User: The target is a DNA-binding helix-turn-helix protein from Bifidobacterium, possibly just one domain of it, and the binder is a 72-residue minibinder.

Target sequence: MTFQESLSKAIELQRVRLGVSVAEFAERLGITRQYYYELRQNKTLWKIDDLGKIAEALELESVWTLLDMAKHESGLVQNLAV

Starting design: NSPNSELLEKLKSIKQQLNEKLDQIFVQFVEARADPEATEAELRRLLRQMRDVIKAIRRVMRAIRAVERAMQ

Structure prediction before any mutation:
């Protein structure tokens, strides 16, 4: 799983956990719903410089928390069995 | 093959190479996050490398879209 796919999956899972709609989440980020779906489909890429805003919109404590969630979704760590 | 078709294939190849590089850096980041000896400075350096590769991918994607429009 690529970095962008792992990050997008972590973001979507946290959005769902919060119970925040795609429309509300897109508004928090200042993007359209369509642009969010393009990010989910890997038709465009999340920017590293936006990770702070993304973490804030997901009510996470830090960029590091967000990146740890992406790391978990990647399957690249030593734990290949789920 | 038209010059635009050849350019499009070259741009797609460059995009693929950059995606492979991004994933290599991400593996390094994952390994560094798991390493108790890794410093925050090293982690931030890896993030800057990822940022720079992502910027390059986005430029290539814009170029691909421009060539595709020119072929219509």
């Amino acid at each position: 799983m690529t970095f962008q796919e792992s990050l997008s999956k972590a973001i979507e899972l946290q959005r769902v956990r919060l119970g925040v709609s795609v429309a509300e989440f897109a508004e928090r980020l200042g993007i359209t719903r369509q642009y969010y779906y393009e990010l989910r489909q890997n038709k465009t890429l999340w920017k590293i410089d936006d990770l702070g805003k993304i973490a804030e919109a997901l009510e996470l404590e830090s960029v590091w928390t967000l990146l740890d969630m992406a790391k978990h979704e990647s399957g690249l760590v030593q734990n290949l069995a789920v | 093959n038209s010059p635009n078709s050849e350019l499009l294939e070259k741009l797609k190849s460059i995009k693929q190479q950059l995606n492979e590089k991004l994933d290599q850096i991400f593996v390094q980041f994952v390994e560094a996050r798991a390493d108790p000896e890794a410093t925050e400075a090293e982690l931030r350096r890896l993030l800057r490398q990822m940022r720079d590769v992502i910027k390059a991918i986005r430029r290539v994607m814009r170029a691909i879209r421009a060539v595709e429009r020119a072929m219509q």

How does the starting design sit on the target?

Advisor: It lays two helices against it. Every structure and binding outcome here comes from prediction rather than measurement.

On the binder's first helix, D23 hydrogen-bonds to the backbone of target F3, and F26 rests against target F3, S74 and L76. Binder F29 meets target W64 and L67, while R33 forms a salt bridge with target D68.

On the second helix, E40, L43, R44 and L47 gather around target W64. Binder M50, I54, I57 and M61 cover a hydrophobic strip of target F3, L45 and I48. Binder R51 lies against target I48 and D49, and R58 hydrogen-bonds to target T44 and the L45 backbone.

User: Would the N19T variant bind more weakly than the starting design, or more strongly?

Advisor: More strongly, by prediction. On the first helix, N19 has no consistent contact, whereas T19 just grazes target T2. Elsewhere, binder M61 picks up target K43, and I54 loses target F3. So light a touch doesn't clearly explain the gain. This variant becomes the template, the best design so far, on which further changes are made.

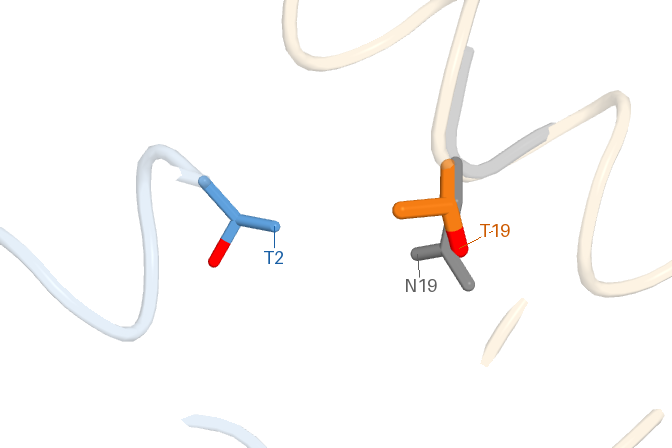
Binder change N19T beside target T2, with the old side chain gray, the new one orange and the target residue blue. Each close-up shows one of several predicted models, with close polar atoms joined by dashes; the description keeps to bonds found in a majority of the models.

User: Assess whether V30E with M61L damages binding.

Advisor: It does; predicted binding suffers. On the first helix, V30 sits against target K71 and L76. Glutamate makes a salt bridge with K71, but gives up L76 and approaches the negative charge of target D68. On the second helix, M61 rests on target K43 and L45, while leucine only brushes that loop. Binder L43 and L47 also lose target W64. Charge repulsion or looser packing could be responsible, and the template stays.

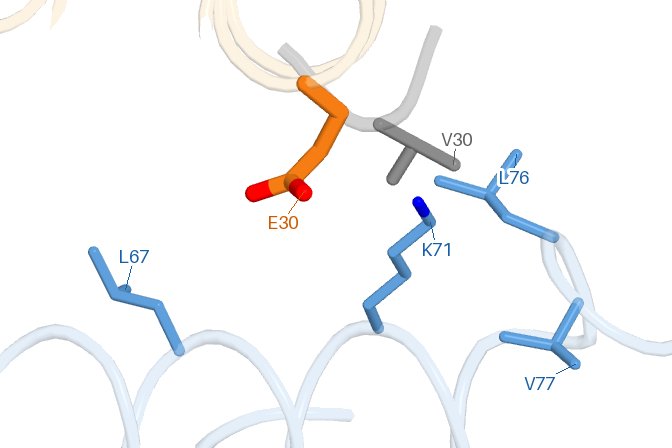
Binder change V30E with target L67, K71, L76 and V77.

User: In what direction, if any, would F26L with L43F move binding?

Advisor: Sharply downward, in the prediction. In the template, F26 spans target F3, S74 and L76, and L43 leans on target W64. The variant has no reliable placement, so its contacts can't be read. Leucine may underfill the first site, or phenylalanine may crowd the second. Neither change is kept.

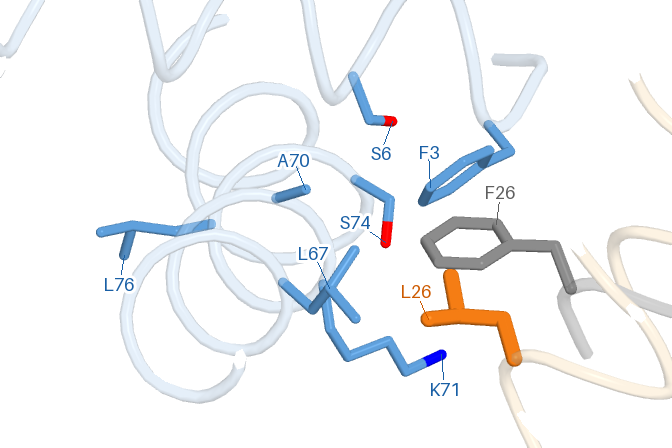
Binder change F26L among target residues including F3, A70, K71, S74 and L76.

User: Is A38S with R44Y an upgrade over the template?

Advisor: Yes, it's a predicted upgrade. Binder position 38 is in a loop and makes no lasting contact as either residue. Position 44, on the second helix, meets target W64 before and after, while binder L47 loses target L67. An aromatic ring may suit tryptophan's flat face better than a flexible arginine does, though the serine could also contribute. Both changes join N19T in the template.

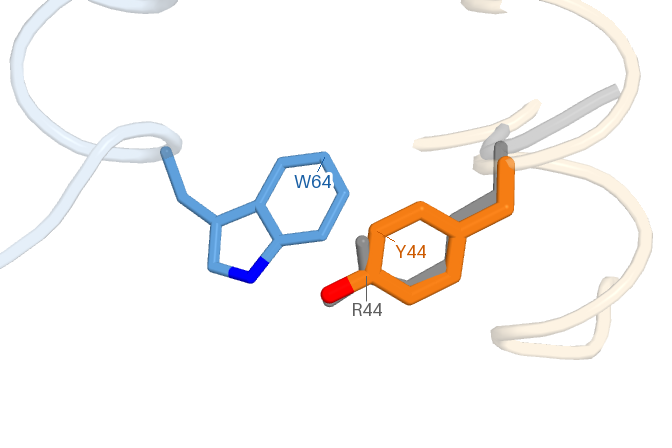
Binder change R44Y beside target W64.

User: Does R33N with R65H strengthen or weaken the complex?

Advisor: It greatly weakens the modelled complex. On the first helix, R33 lies against target W64 and pairs with the charge of D68. On the second, R65 hydrogen-bonds to the backbone of target K43. No trustworthy bound arrangement emerges for the variant. Both replacements are shorter and largely uncharged, so they plausibly can't maintain those interactions. The template keeps both arginines.

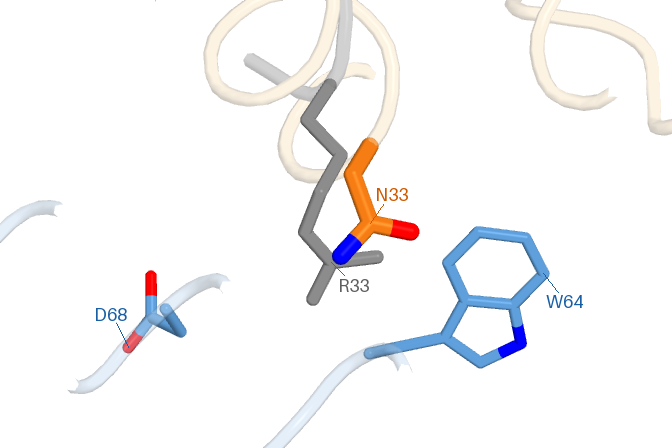
Binder change R33N with target W64 and D68.

User: Does binding survive I54M intact?

Advisor: No, it is predicted to weaken severely. Midway along the second helix, I54 contacts target L45 and I48. Methionine keeps I48 but trades L45 for target F3. Since both residues are hydrophobic, shape probably matters: compact, branched isoleucine seems to fit beside L45 better than a long, flexible chain. I54 stays.

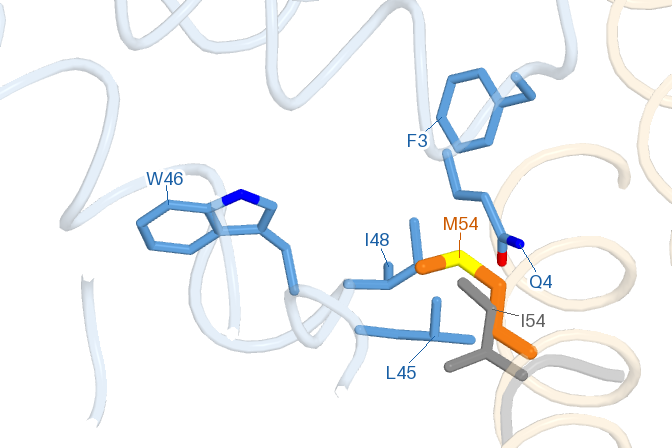
Binder change I54M with target F3, Q4, L45, W46 and I48.

User: Would the F29M variant bind more weakly than the template, or more strongly?

Advisor: Probably neither; the predictions are roughly equal. Methionine at this first-helix position meets target W64 and L67 just as phenylalanine does, and binder L47 gains target I48. Hydrophobic coverage appears sufficient here, even without a ring. With no clear gain, the template retains F29.

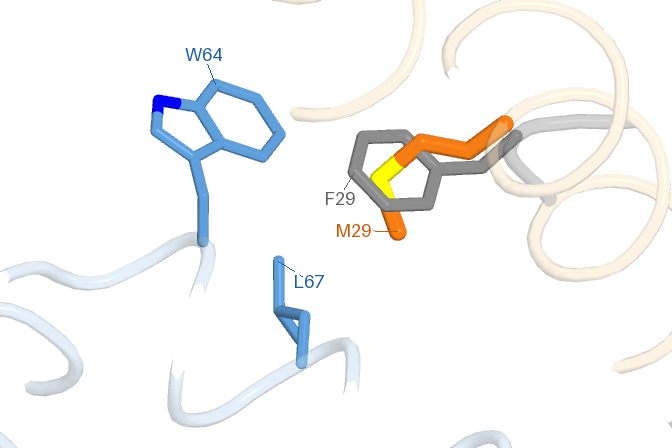
Binder change F29M with target W64 and L67.

User: Assess whether D23G with M50R damages binding.

Advisor: It does; predicted binding suffers badly. Binder D23 touches target T2 and hydrogen-bonds to the F3 backbone, while M50 sits against target F3 and I48. Where the variant would sit is uncertain. Glycine removes the hydrogen-bonding side chain and tends to loosen helices, and arginine brings charge to a greasy patch. Either could account for the loss, and both are dropped.

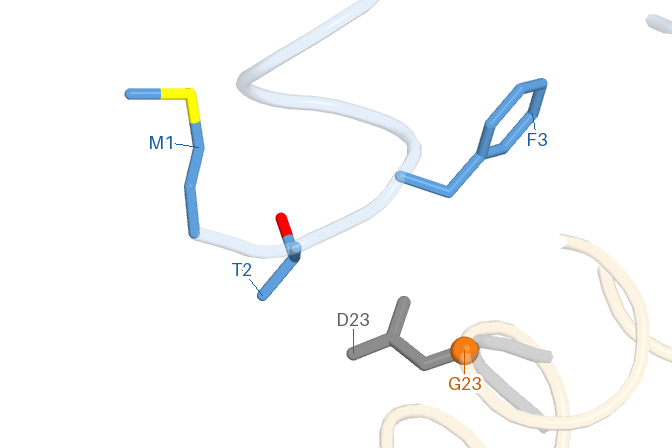
Binder change D23G near target M1, T2 and F3, with the variant overlaid on the earlier design's pose.

User: In what direction, if any, would L43I with Y44F move binding?

Advisor: Steeply downward, as computed. Both second-helix positions touch target W64 before and after, so the contacts don't explain it. Isoleucine branches closer to the backbone and phenylalanine lacks tyrosine's hydroxyl, but neither difference is tested alone. The template keeps L43 and Y44.

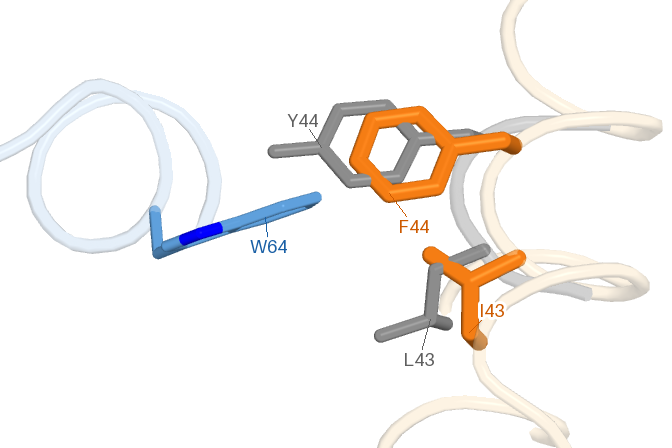
Binder changes L43I and Y44F beside target W64.

User: Is R33V an upgrade over the template?

Advisor: No, it's a large predicted downgrade. Binder R33 offers a long chain to target W64 and a positive charge to target D68. Valine has neither the reach nor the charge, and the variant can't be placed with confidence. This single change suggests that losing R33 could also be enough to explain the result for R33N with R65H. The arginine stays.

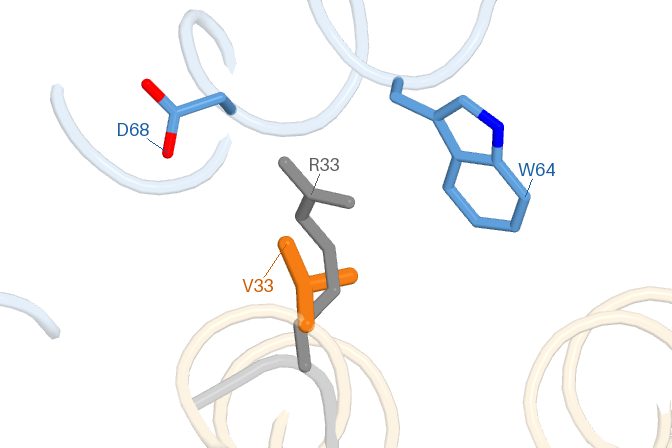
Binder change R33V with target W64 and D68.

User: Does R51V strengthen or weaken the complex?

Advisor: It weakens the predicted complex considerably. On the template's second helix, R51 lies against target I48, and the valine variant finds no dependable position. Arginine's long stem may cover I48 while its charge complements neighbouring target D49, although the template shows no salt bridge there. Valine is also less favorable in a helix. R51 remains.

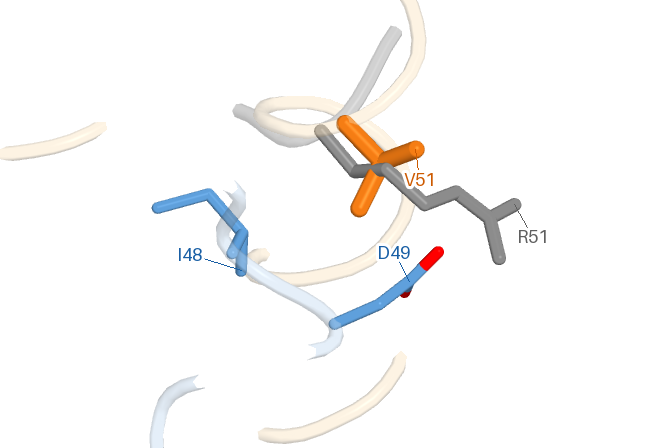
Binder change R51V with target I48 and D49.

User: Does binding survive V30H with R51K intact?

Advisor: No, it is expected to weaken. Histidine at binder position 30 keeps target K71 but exchanges target L76 for L67. Lysine at 51 keeps target I48 and adds a salt bridge to target D49, yet the pair still falls behind. As with V30E, a larger, more polar residue loses L76, which may be the cost, though lysine can't be cleared. The template is unchanged.

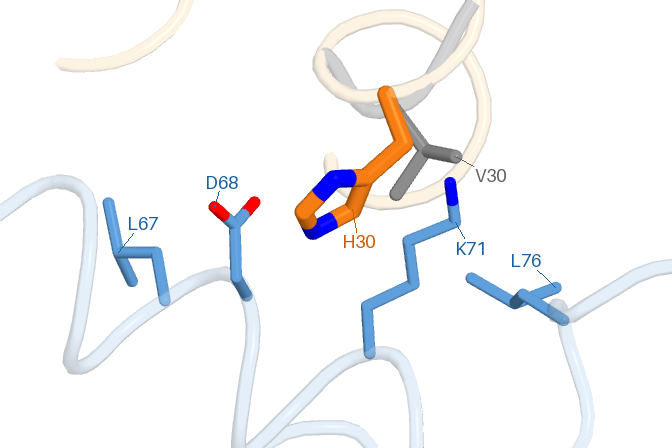
Binder change V30H with target L67, D68, K71 and L76.

User: Would the variant with F26M and V30E bind more weakly or more strongly?

Advisor: Much more weakly, the prediction says. Binder F26 nestles among target F3, A70, K71 and L76, and methionine retains only F3. E30 again pairs with target K71 and loses L76. Packing also disappears between binder D23 and target T2, binder V27 and target L76, and binder Y44 and target W64. Both variants that replace F26 fare very poorly, suggesting its ring is an anchor, but neither isolates it. These changes are discarded.

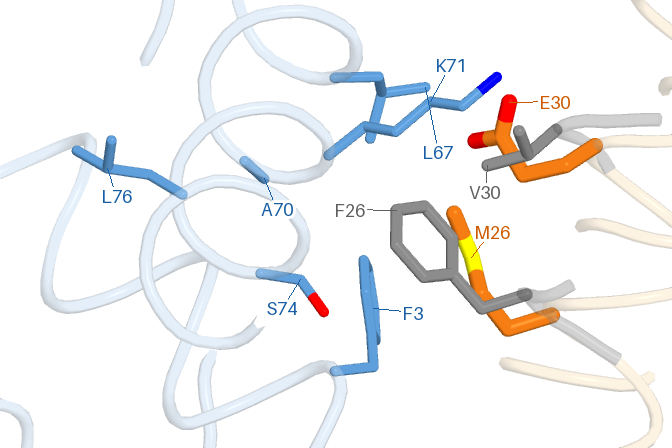
Binder changes F26M and V30E with target F3, L67, A70, K71, S74 and L76.

User: Assess whether L47F damages binding.

Advisor: It does; computed binding falls a long way. On the second helix, L47 touches target W64. Phenylalanine reaches target I48, L51, V63, W64 and L67, but binder L43 loses target W64 and binder M50 loses target I48. The bulky ring may wedge its neighbours away, so a residue that touches more need not make a better interface. L47 stays.

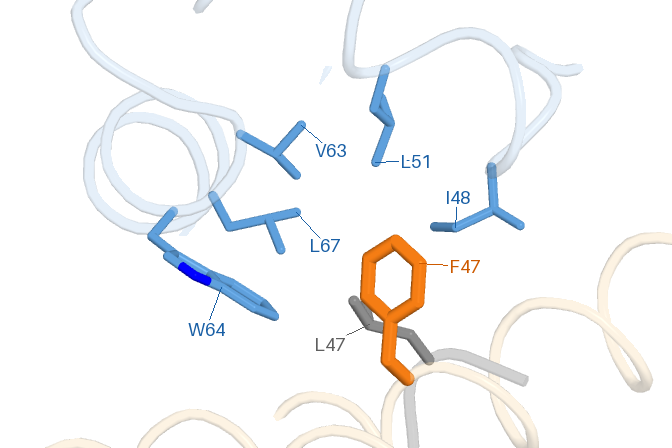
Binder change L47F among target I48, L51, V63, W64 and L67.

User: In what direction, if any, would V27L with I57M move binding?

Advisor: Upward, according to the prediction. The partners stay the same: position 27 on the first helix meets target L76, and position 57 on the second meets target L45. The longer side chains may settle more comfortably against these leucines, and both favor helices more than the residues they replace. The credit can't be divided, and both enter the template.

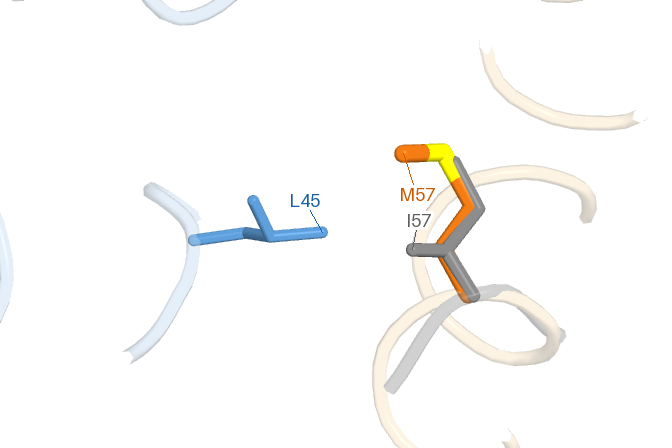
Binder change I57M beside target L45.

User: Is E37K an upgrade over the template?

Advisor: No, it's predicted to be a sideways move. Binder position 37 lies in the loop between the helices, and neither glutamate nor lysine has a persistent target contact. That probably explains why reversing the charge matters so little. The template keeps E37.

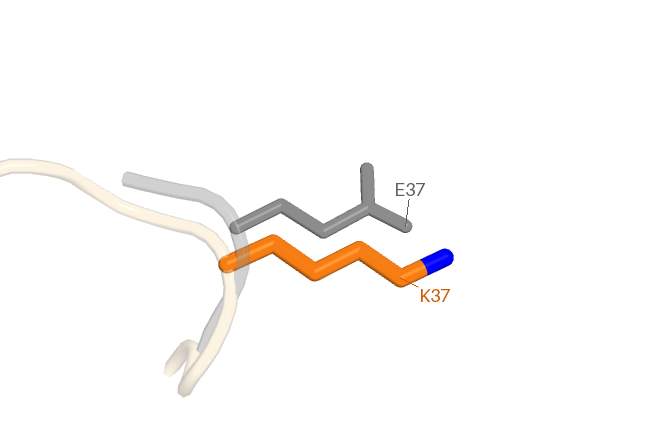
Binder change E37K, with no target residue near enough to be drawn.

User: Which design is best overall?

Advisor: The one carrying N19T, V27L, A38S, R44Y and I57M. Its predicted binding is far better than the starting design's, and its interface is modelled with confidence.

Final design: NSPNSELLEKLKSIKQQLTEKLDQIFLQFVEARADPESTEAELYRLLRQMRDVIKAMRRVMRAIRAVERAMQ

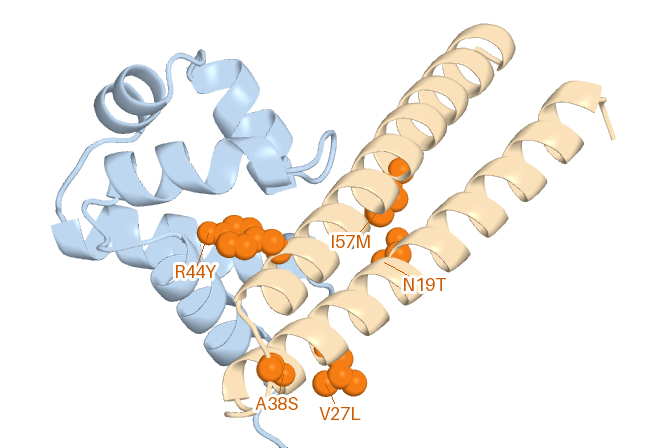
The whole final complex, with the target pale blue, the binder pale orange and the side chains that differ from the start as orange spheres.

User: What does this target want from a binder?

Advisor: The predictions favor closely fitted hydrophobic side chains, bordered by polar contacts. Around target W64, they favor binder L43, Y44 and L47, with phenylalanine or methionine at 29. Toward target F3, K71 and L76, they favor aromatic F26, leucine at 27 and small, nonpolar V30. Along target L45 and I48, they favor branched I54 amid methionines at 50, 57 and 61.

At the borders, the clearest preferences are for binder R33, bridging to target D68, and R51, lying over target I48. The best design also has T19 against target T2, and hydrogen bonds from D23, R58 and R65 to the target's backbone.

The predictions argue against shortening R33 or R51 to valine, enlarging L47 to phenylalanine, or swapping I54 for methionine. Less certainly, because the changes come in pairs, they discourage removing the ring at 26, putting polar residues at 30 or 50, or using glycine at 23. They do not reward a new salt bridge or a bulkier side chain when existing packing is lost along the way.